Design review: a nanobody against a DUF1413 domain-containing protein

The most distinctive residue at this site is a glutamate in the middle of a strand, with an aspartate right beside it and another glutamate in the loop that follows. Any binder that settles here has to deal with that negative charge, and also with the small and uncharged residues around it. The target is a DUF1413 domain-containing protein from a Hyphomicrobiales bacterium, and the binder is a nanobody, a single antibody domain that usually makes contact through its three CDR loops. Everything below, structures and outcomes alike, was computed; nothing was measured in an assay.

Target sequence: MDQNETEKLRKAIAQRPEGQFHLSDLYGEEWDQICIGDKVKLGNAFQKAVASNEFENVEDTGEKHDGGRVYVKGGQD
Starting nanobody: QVQLVESGGGPVEAGGSLRLSCAASGRTSSIRRMAWFRQAPGKEREFLSVLFLAVNYASIADSVKGRFTMSRDPAKITVYLQMNGLKPEDTAVYYCAASSRPGGPLYNSDDPDTDWGQGTQVTVSS

A model of the two together, with the target as the first chain:
Amino acid sequence: MDQNETEKLRKAIAQRPEGQFHLSDLYGEEWDQICIGDKVKLGNAFQKAVASNEFENVEDTGEKHDGGRVYVKGGQD
Amino acid sequence: QVQLVESGGGPVEAGGSLRLSCAASGRTSSIRRMAWFRQAPGKEREFLSVLFLAVNYASIADSVKGRFTMSRDPAKITVYLQMNGLKPEDTAVYYCAASSRPGGPLYNSDDPDTDWGQGTQVTVSS
């Protein structure tokens, strides 16, 4: 995942409230325009980037429900 | 290495409550996740919950959701399992686990990077 995409996702995460989210939430309506093969690549790349601490205050829960992998954005506490 | 010490187990009547504690010591600054498991006699170890320390977020297994909650002491690396509405089928040895690896609940109890406590017995009588 390139730096432009990473920074786009960081901005999207920054605008979200704390709590659970899916990668698709960060793309909004654009998600529906992405083919399934590219969705899989994005999902894998994002999971790897989270594991590499490229996104502050984000954890990979490892759960899958509501159609995708669940991540969590933490609070400022 | 991290050392984990569970406490708070013991006998309890059905419908009662217990609060288990797990205190971590050693290289605790690297801990990213802490989890609770249990093992009843003759059964496989069962995942109960995981806490992601950096975001203070707990995930609870469906089998105990609504009755068990996991939390932490904000001042130290100590996690808790609050168990309410206890039933005889909750009788088991309860284990605390910790991992420095990112991602997911601690699904695989055989992961060599997971530190385990010795366990605390919970016995629920009818």

Residues are numbered sequentially along each chain as shown, not by an antibody scheme. The glutamate is the target's Glu59, its neighbour is Asp60, and the loop glutamate is Glu63. In the starting model, the binder's Arg32 in CDR1 formed a salt bridge with Glu59 and a hydrogen bond to the target's Asn53. From CDR2, Phe52 lay against Glu59, Asp60 and Thr61, Val55 against Asn57, Glu59, Val72 and Gly74, and Tyr57 against Gln20 and Val72. CDR3 added lighter contacts through Pro102, Gly104 and Pro105. Each round below changed the template, meaning the best design so far.

Round one made the swap Val55→Gln, in CDR2. The new design is expected to be a far stronger binder, and it became the template. Val55 had offered only nonpolar contact. In the model, Gln55 kept its place against Glu59, Val72 and Gly74, reached Lys73, and hydrogen-bonded to both the side chain and the backbone of the target's Asn57. A likely reason is that a polar side chain can pair with this polar stretch, while valine cannot.

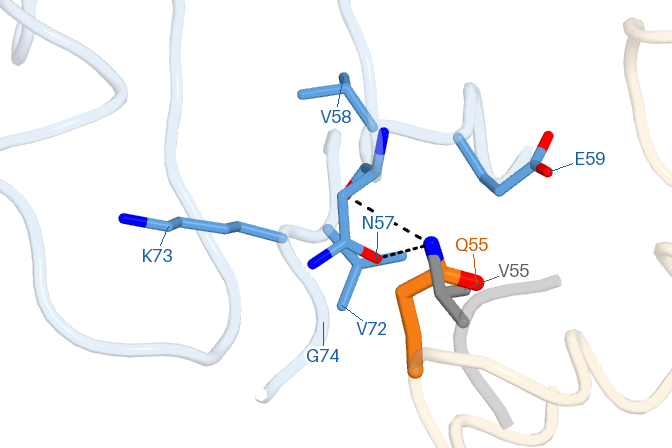
Val55→Gln, with the old side chain in gray, the new one in orange and target residues Asn57, Val58, Glu59, Val72, Lys73 and Gly74 in blue. These views use one predicted model apiece and draw its polar contacts as dashes; some don't hold up in repeat predictions, and the text doesn't count them.

Next came Tyr107→Arg, in CDR3. It is predicted to bind more strongly than the template, which it replaced. Tyr107 had made only slight contact with the target's Gly62. Arg107 lay against Gly62 and hydrogen-bonded to the backbone of Thr61, probably because it is long and polar. Elsewhere, the binder's Arg33 now formed a salt bridge with Glu59, and the backbone of Gly103 paired with that of the target's Ala51.

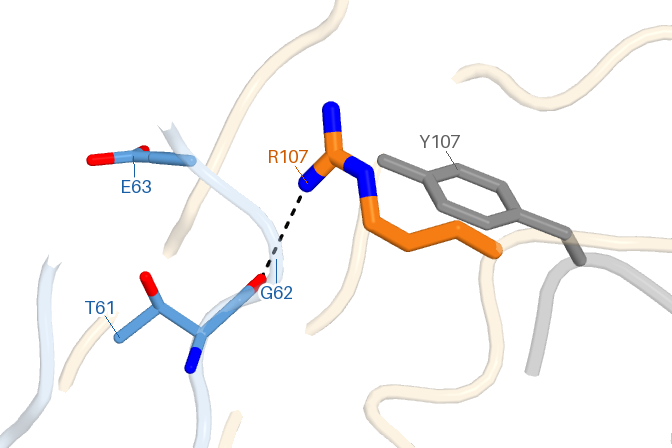
Tyr107→Arg beside target residues Thr61, Gly62 and Glu63.

The third round tried Ala54→Met, in CDR2. Its expected binding was about the same as the template's, so the template stayed. Ala54 sat at the margin, grazing Asn57 and Gly74 of the target. Met54 grazed the same two and Gly75 as well. The longer nonpolar chain seems to have found little surface to cover.

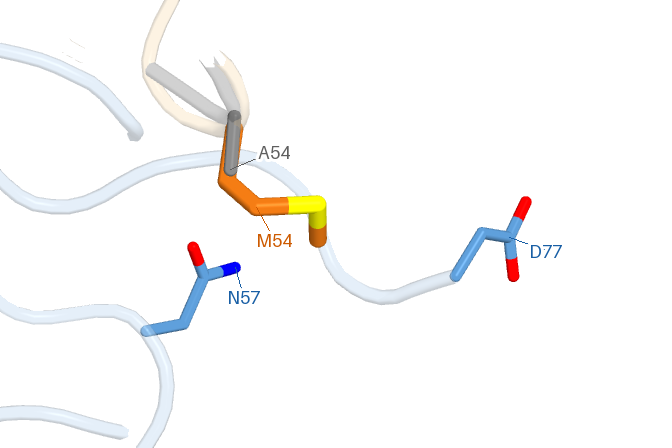
Ala54→Met, with target residues Asn57 and Asp77.

In round four the swap was Pro105→Val, in CDR3. No real change in binding was predicted, and the template was kept. Pro105 had rested on the target's Thr61 and Gly62; Val105 touched them, and Asp60, only lightly. The backbone pairing between Gly103 and Ala51 also disappeared from the model. Both side chains are small and nonpolar, which may be why so little changed.

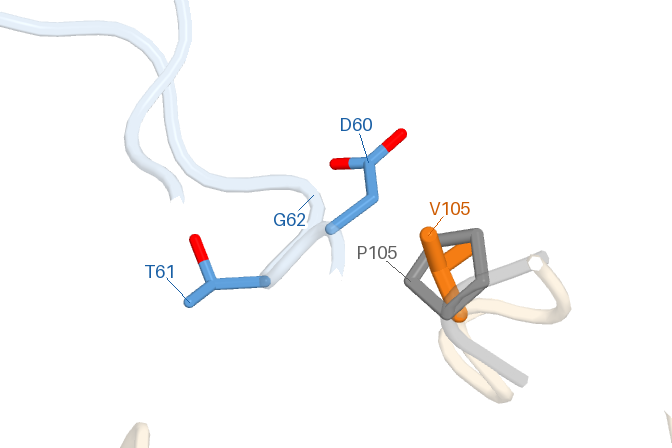
Pro105→Val near target residues Asp60, Thr61 and Gly62.

Round five turned to CDR2 with Phe52→Pro. This design is expected to be a far weaker binder, so it was not carried forward. In the template, Phe52 lay across the target's Glu59 and Thr61. With Pro52 the prediction no longer settled on a reliable placement, so its contacts can't be read. Proline lacks the broad aromatic ring, and that loss is the likeliest reason.

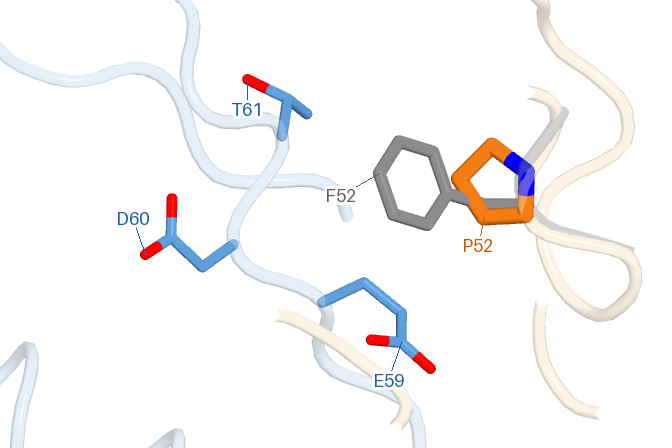
Phe52→Pro, laid onto the earlier pose, with target residues Glu59, Asp60 and Thr61.

The sixth round made the swap Gln55→Val, restoring the starting residue within the newer template. Far weaker binding was predicted, and the template stood. Val55 still had nonpolar contact with Asn57, Val58, Glu59 and Gly74, but both hydrogen bonds to Asn57 were gone. The whole pose moved, and the binder's Arg32 lost its hydrogen bond to Asn53, and Arg33 its salt bridge with Glu59. As in round one, valine's inability to hydrogen-bond through its side chain is a plausible cause.

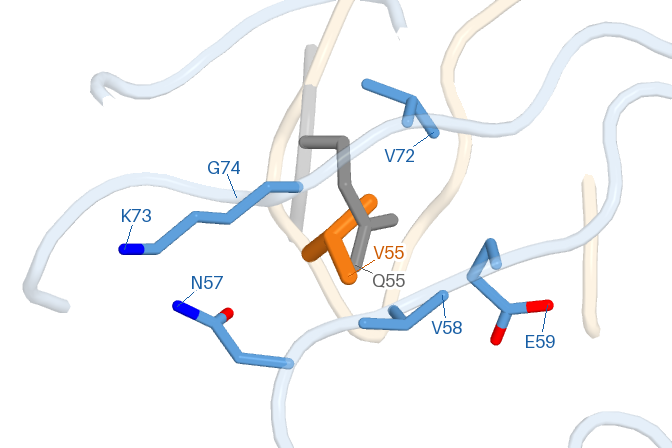
Gln55→Val among target residues Asn57, Val58, Glu59, Val72, Lys73 and Gly74.

Round seven combined Phe52→Tyr with Gln55→Val. The pair is expected to make a far weaker binder than the template, which remained in place. Tyr52 kept its contact with the target's Thr61 but not with Glu59. Val55 again lost the hydrogen bonds to Asn57, and the pose shifted much as it had with that swap alone. The valine could account for the drop by itself, so this round says little about the tyrosine.

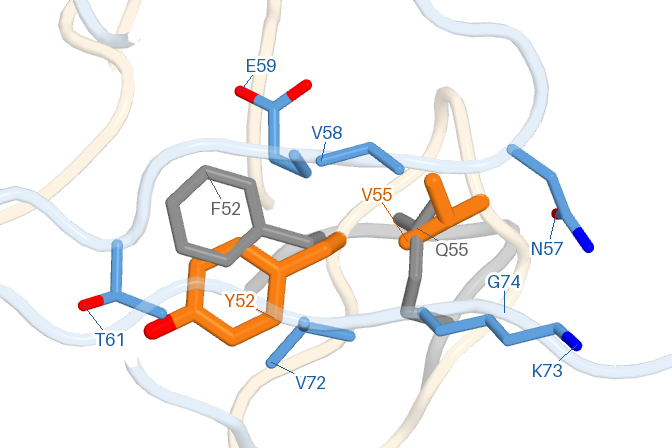
Phe52→Tyr and Gln55→Val, with target residues Asn57, Val58, Glu59, Thr61, Val72, Lys73 and Gly74.

For round eight the swap was Arg107→Phe, in CDR3. The prediction was weaker binding, and the template did not change. Arg107 had held the backbone of Thr61 and lain against Gly62; Phe107 kept no lasting contact with the target. The salt bridge from the binder's Arg33 to Glu59 vanished too. Phenylalanine has no polar group in its side chain to replace the lost hydrogen bond, which probably matters here.

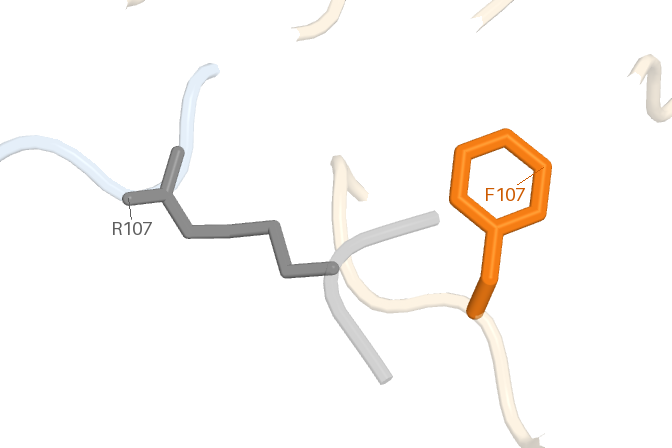
Arg107→Phe, with the old binder laid onto the new pose and no target residue close enough to be drawn.

Round nine tested Phe52→Leu. It was modelled as a far weaker binder and was set aside. Leu52 still met the target's Thr61 but gave up Glu59. Nearby, Gln55 lost its hydrogen bond to the side chain of Asn57, and Pro105 its contact with Thr61. Leucine is nonpolar like phenylalanine but has no aromatic ring, so greasiness alone does not seem to be enough at this position.

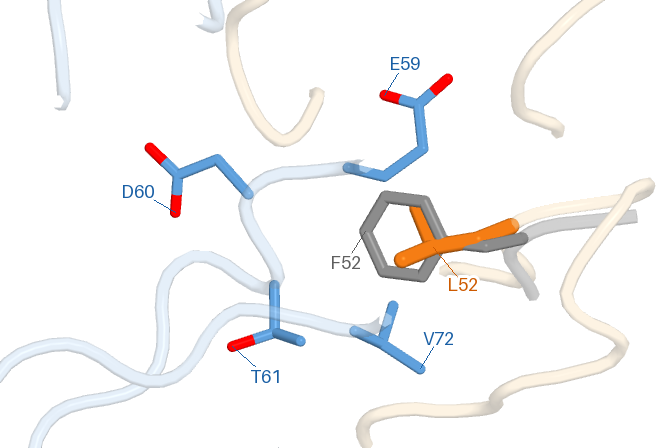
Phe52→Leu near target residues Glu59, Asp60, Thr61 and Val72.

Round ten paired Phe52→Leu with Tyr57→Leu, both in CDR2. Far weaker binding is expected, and the template was retained. Tyr57 had touched the target's Gln20, Thr61 and Val72 and hydrogen-bonded to Glu63. With both leucines in place the model gave no trustworthy pose. Since the leucine at 52 was already predicted to be very costly alone, the share belonging to position 57 can't be separated.

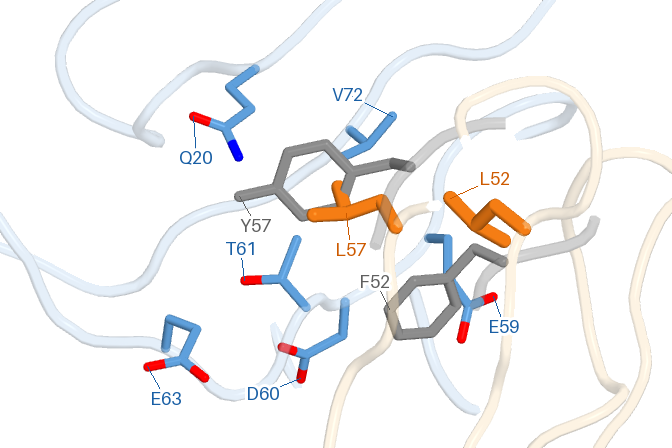
Phe52→Leu and Tyr57→Leu, with target residues Gln20, Glu59, Asp60, Thr61, Glu63 and Val72.

In round eleven, Phe52→Ser was the swap. Once more the design is expected to bind far more weakly, and the template held. Phe52's contacts with Glu59 and Thr61 could not be compared with anything, because the serine version had no dependable placement on the target. Serine is small and polar, so it probably can't fill the space left by the ring.

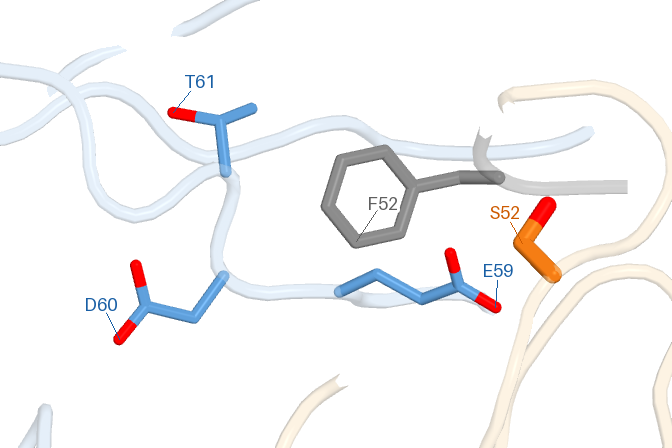
Phe52→Ser beside target residues Glu59, Asp60 and Thr61.

Round twelve went back to CDR3 with Arg107→Thr. A weaker binder was predicted, and the template was unchanged. Thr107 made no stable contact, so the hydrogen bond to the backbone of Thr61 was lost, along with the Arg33 salt bridge to Glu59. Threonine is polar, but it is much shorter than arginine and may simply not reach.

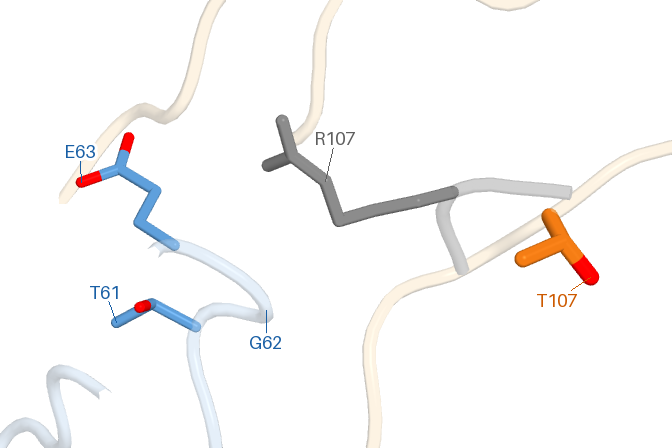
Arg107→Thr, with target residues Thr61, Gly62 and Glu63.

Round thirteen made the swap Phe52→Tyr on its own. The outcome was a far weaker predicted binder, and the template stayed. Tyr52 kept contact with both Glu59 and Thr61, and Arg32 even gained contact with Glu59. Around it, the binder's Tyr57 and Ser59 drew back from Glu63. The added hydroxyl group is the only chemical difference, but these contacts do not explain so large a drop.

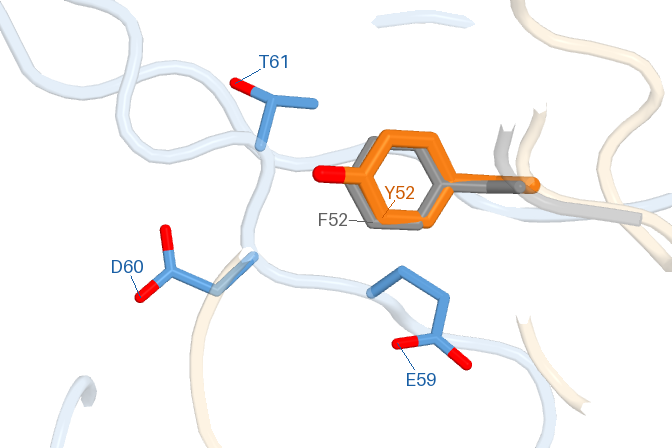
Phe52→Tyr against target residues Glu59, Asp60 and Thr61.

The swap in round fourteen was Arg32→Ile, in CDR1. Binding was expected to be far weaker, so the template was kept. Arg32 had joined Glu59 through a salt bridge and Asn53 through a hydrogen bond; Ile32 only rested against Glu59. The neighbouring Arg33 lost its salt bridge as well, although the backbone of Gly103 gained a hydrogen bond to Glu59. An uncharged side chain probably cannot answer the glutamate's charge.

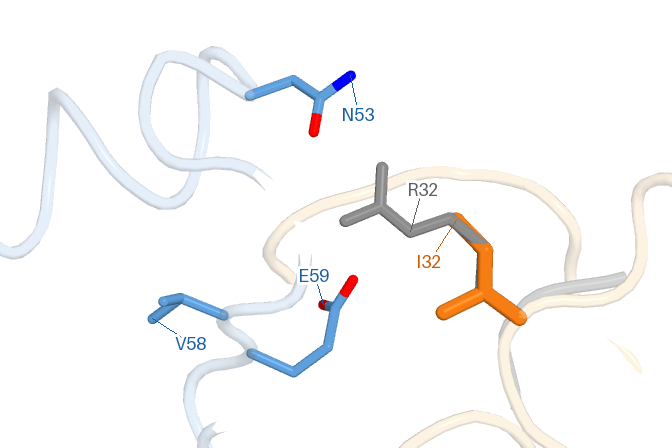
Arg32→Ile near target residues Asn53, Val58 and Glu59.

Round fifteen placed the opposite charge at the same position, Arg32→Glu. This too is predicted to be a far weaker binder, and it was not adopted. No reliable pose came out, so there are no new contacts to describe. Where arginine had paired with the target's Glu59, a second glutamate would be expected to repel it.

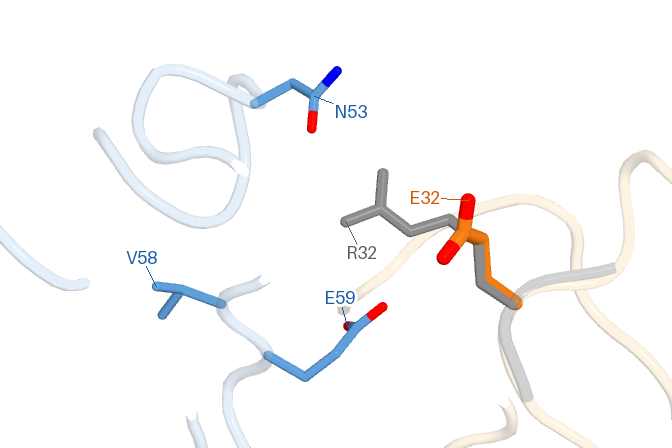
Arg32→Glu, laid onto the earlier pose, with target residues Asn53, Val58 and Glu59.

Round sixteen tried Tyr57→Arg, in CDR2. The expected result was far weaker binding, with the template again left alone. Tyr57 had covered Gln20, Thr61 and Val72 and hydrogen-bonded to Glu63. Arg57 gave no settled pose. A positive charge might have suited Glu63, but it apparently did not make up for the lost aromatic ring.

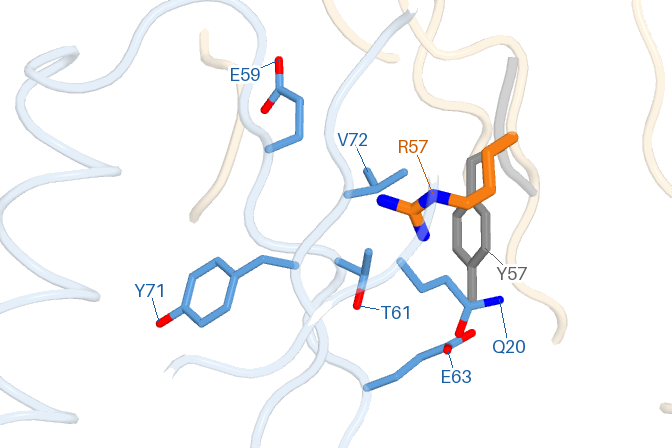
Tyr57→Arg, laid onto the earlier pose, with target residues Gln20, Glu59, Thr61, Glu63, Tyr71 and Val72.

Round seventeen joined Arg33→Lys in CDR1 with Gly104→Asp in CDR3. The pair is expected to be a stronger binder than the template, and it took over that role. Lys33 kept the salt bridge with Glu59, as its matching positive charge would allow. Asp104 made no lasting contact, where Gly104 had only brushed Ala51. Pro102 regained contact with Ala51, while Gln55 lost its hydrogen bond to the side chain of Asn57. The contacts do not show which swap helped.

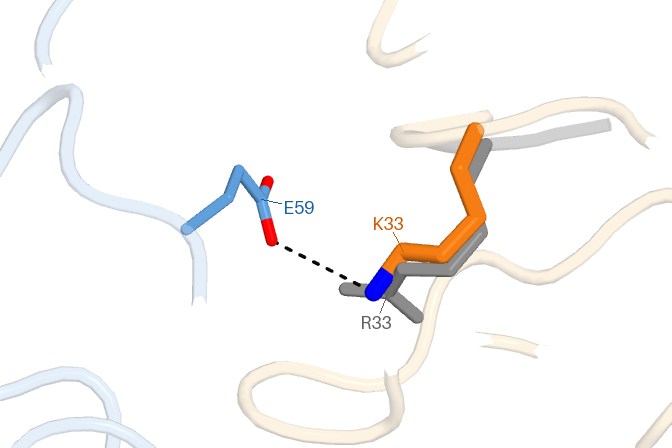
Arg33→Lys with target residue Glu59.

That was the last round, and its design is the best overall. It carries Lys33, Gln55, Asp104 and Arg107, and is expected to be a far stronger binder than the starting nanobody.

Final nanobody: QVQLVESGGGPVEAGGSLRLSCAASGRTSSIRKMAWFRQAPGKEREFLSVLFLAQNYASIADSVKGRFTMSRDPAKITVYLQMNGLKPEDTAVYYCAASSRPGDPLRNSDDPDTDWGQGTQVTVSS

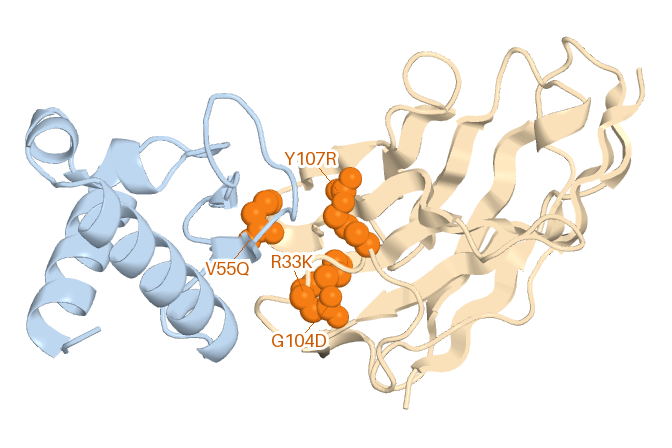
The whole final complex, with the target in pale blue, the binder in pale orange and the side chains that differ from the start as orange spheres.

What this target seems to want is positive charge at Glu59, with aromatic and polar side chains around it. The predictions favor arginine at binder position 32, where both a neutral and a negative replacement were far weaker. At 33, arginine and lysine could each pair with Glu59, but lysine was tested only alongside Asp104, so neither can be preferred with confidence, and the value of Asp104 itself remains open.

In CDR2, the predictions favor phenylalanine at 52 over proline, leucine, serine and even tyrosine. They favor glutamine at 55, where valine lost the hydrogen bonds to Asn57 in exchange for nonpolar contact. Tyrosine looks important at 57, though arginine was the only replacement tried there alone. In CDR3, arginine at 107 was favored over tyrosine, phenylalanine and threonine, which suggests that both length and polarity count. Positions 54 and 105 look more forgiving, on the evidence of one swap each.

Some contacts are poor guides. The backbone pairing between Gly103 and Ala51 came and went without tracking the predicted outcome, and tyrosine at 52 kept its main contacts yet still fell far behind. The predictions therefore advise against trading away Arg32, Phe52, Gln55, Tyr57 or Arg107, and against placing negative charge opposite Glu59.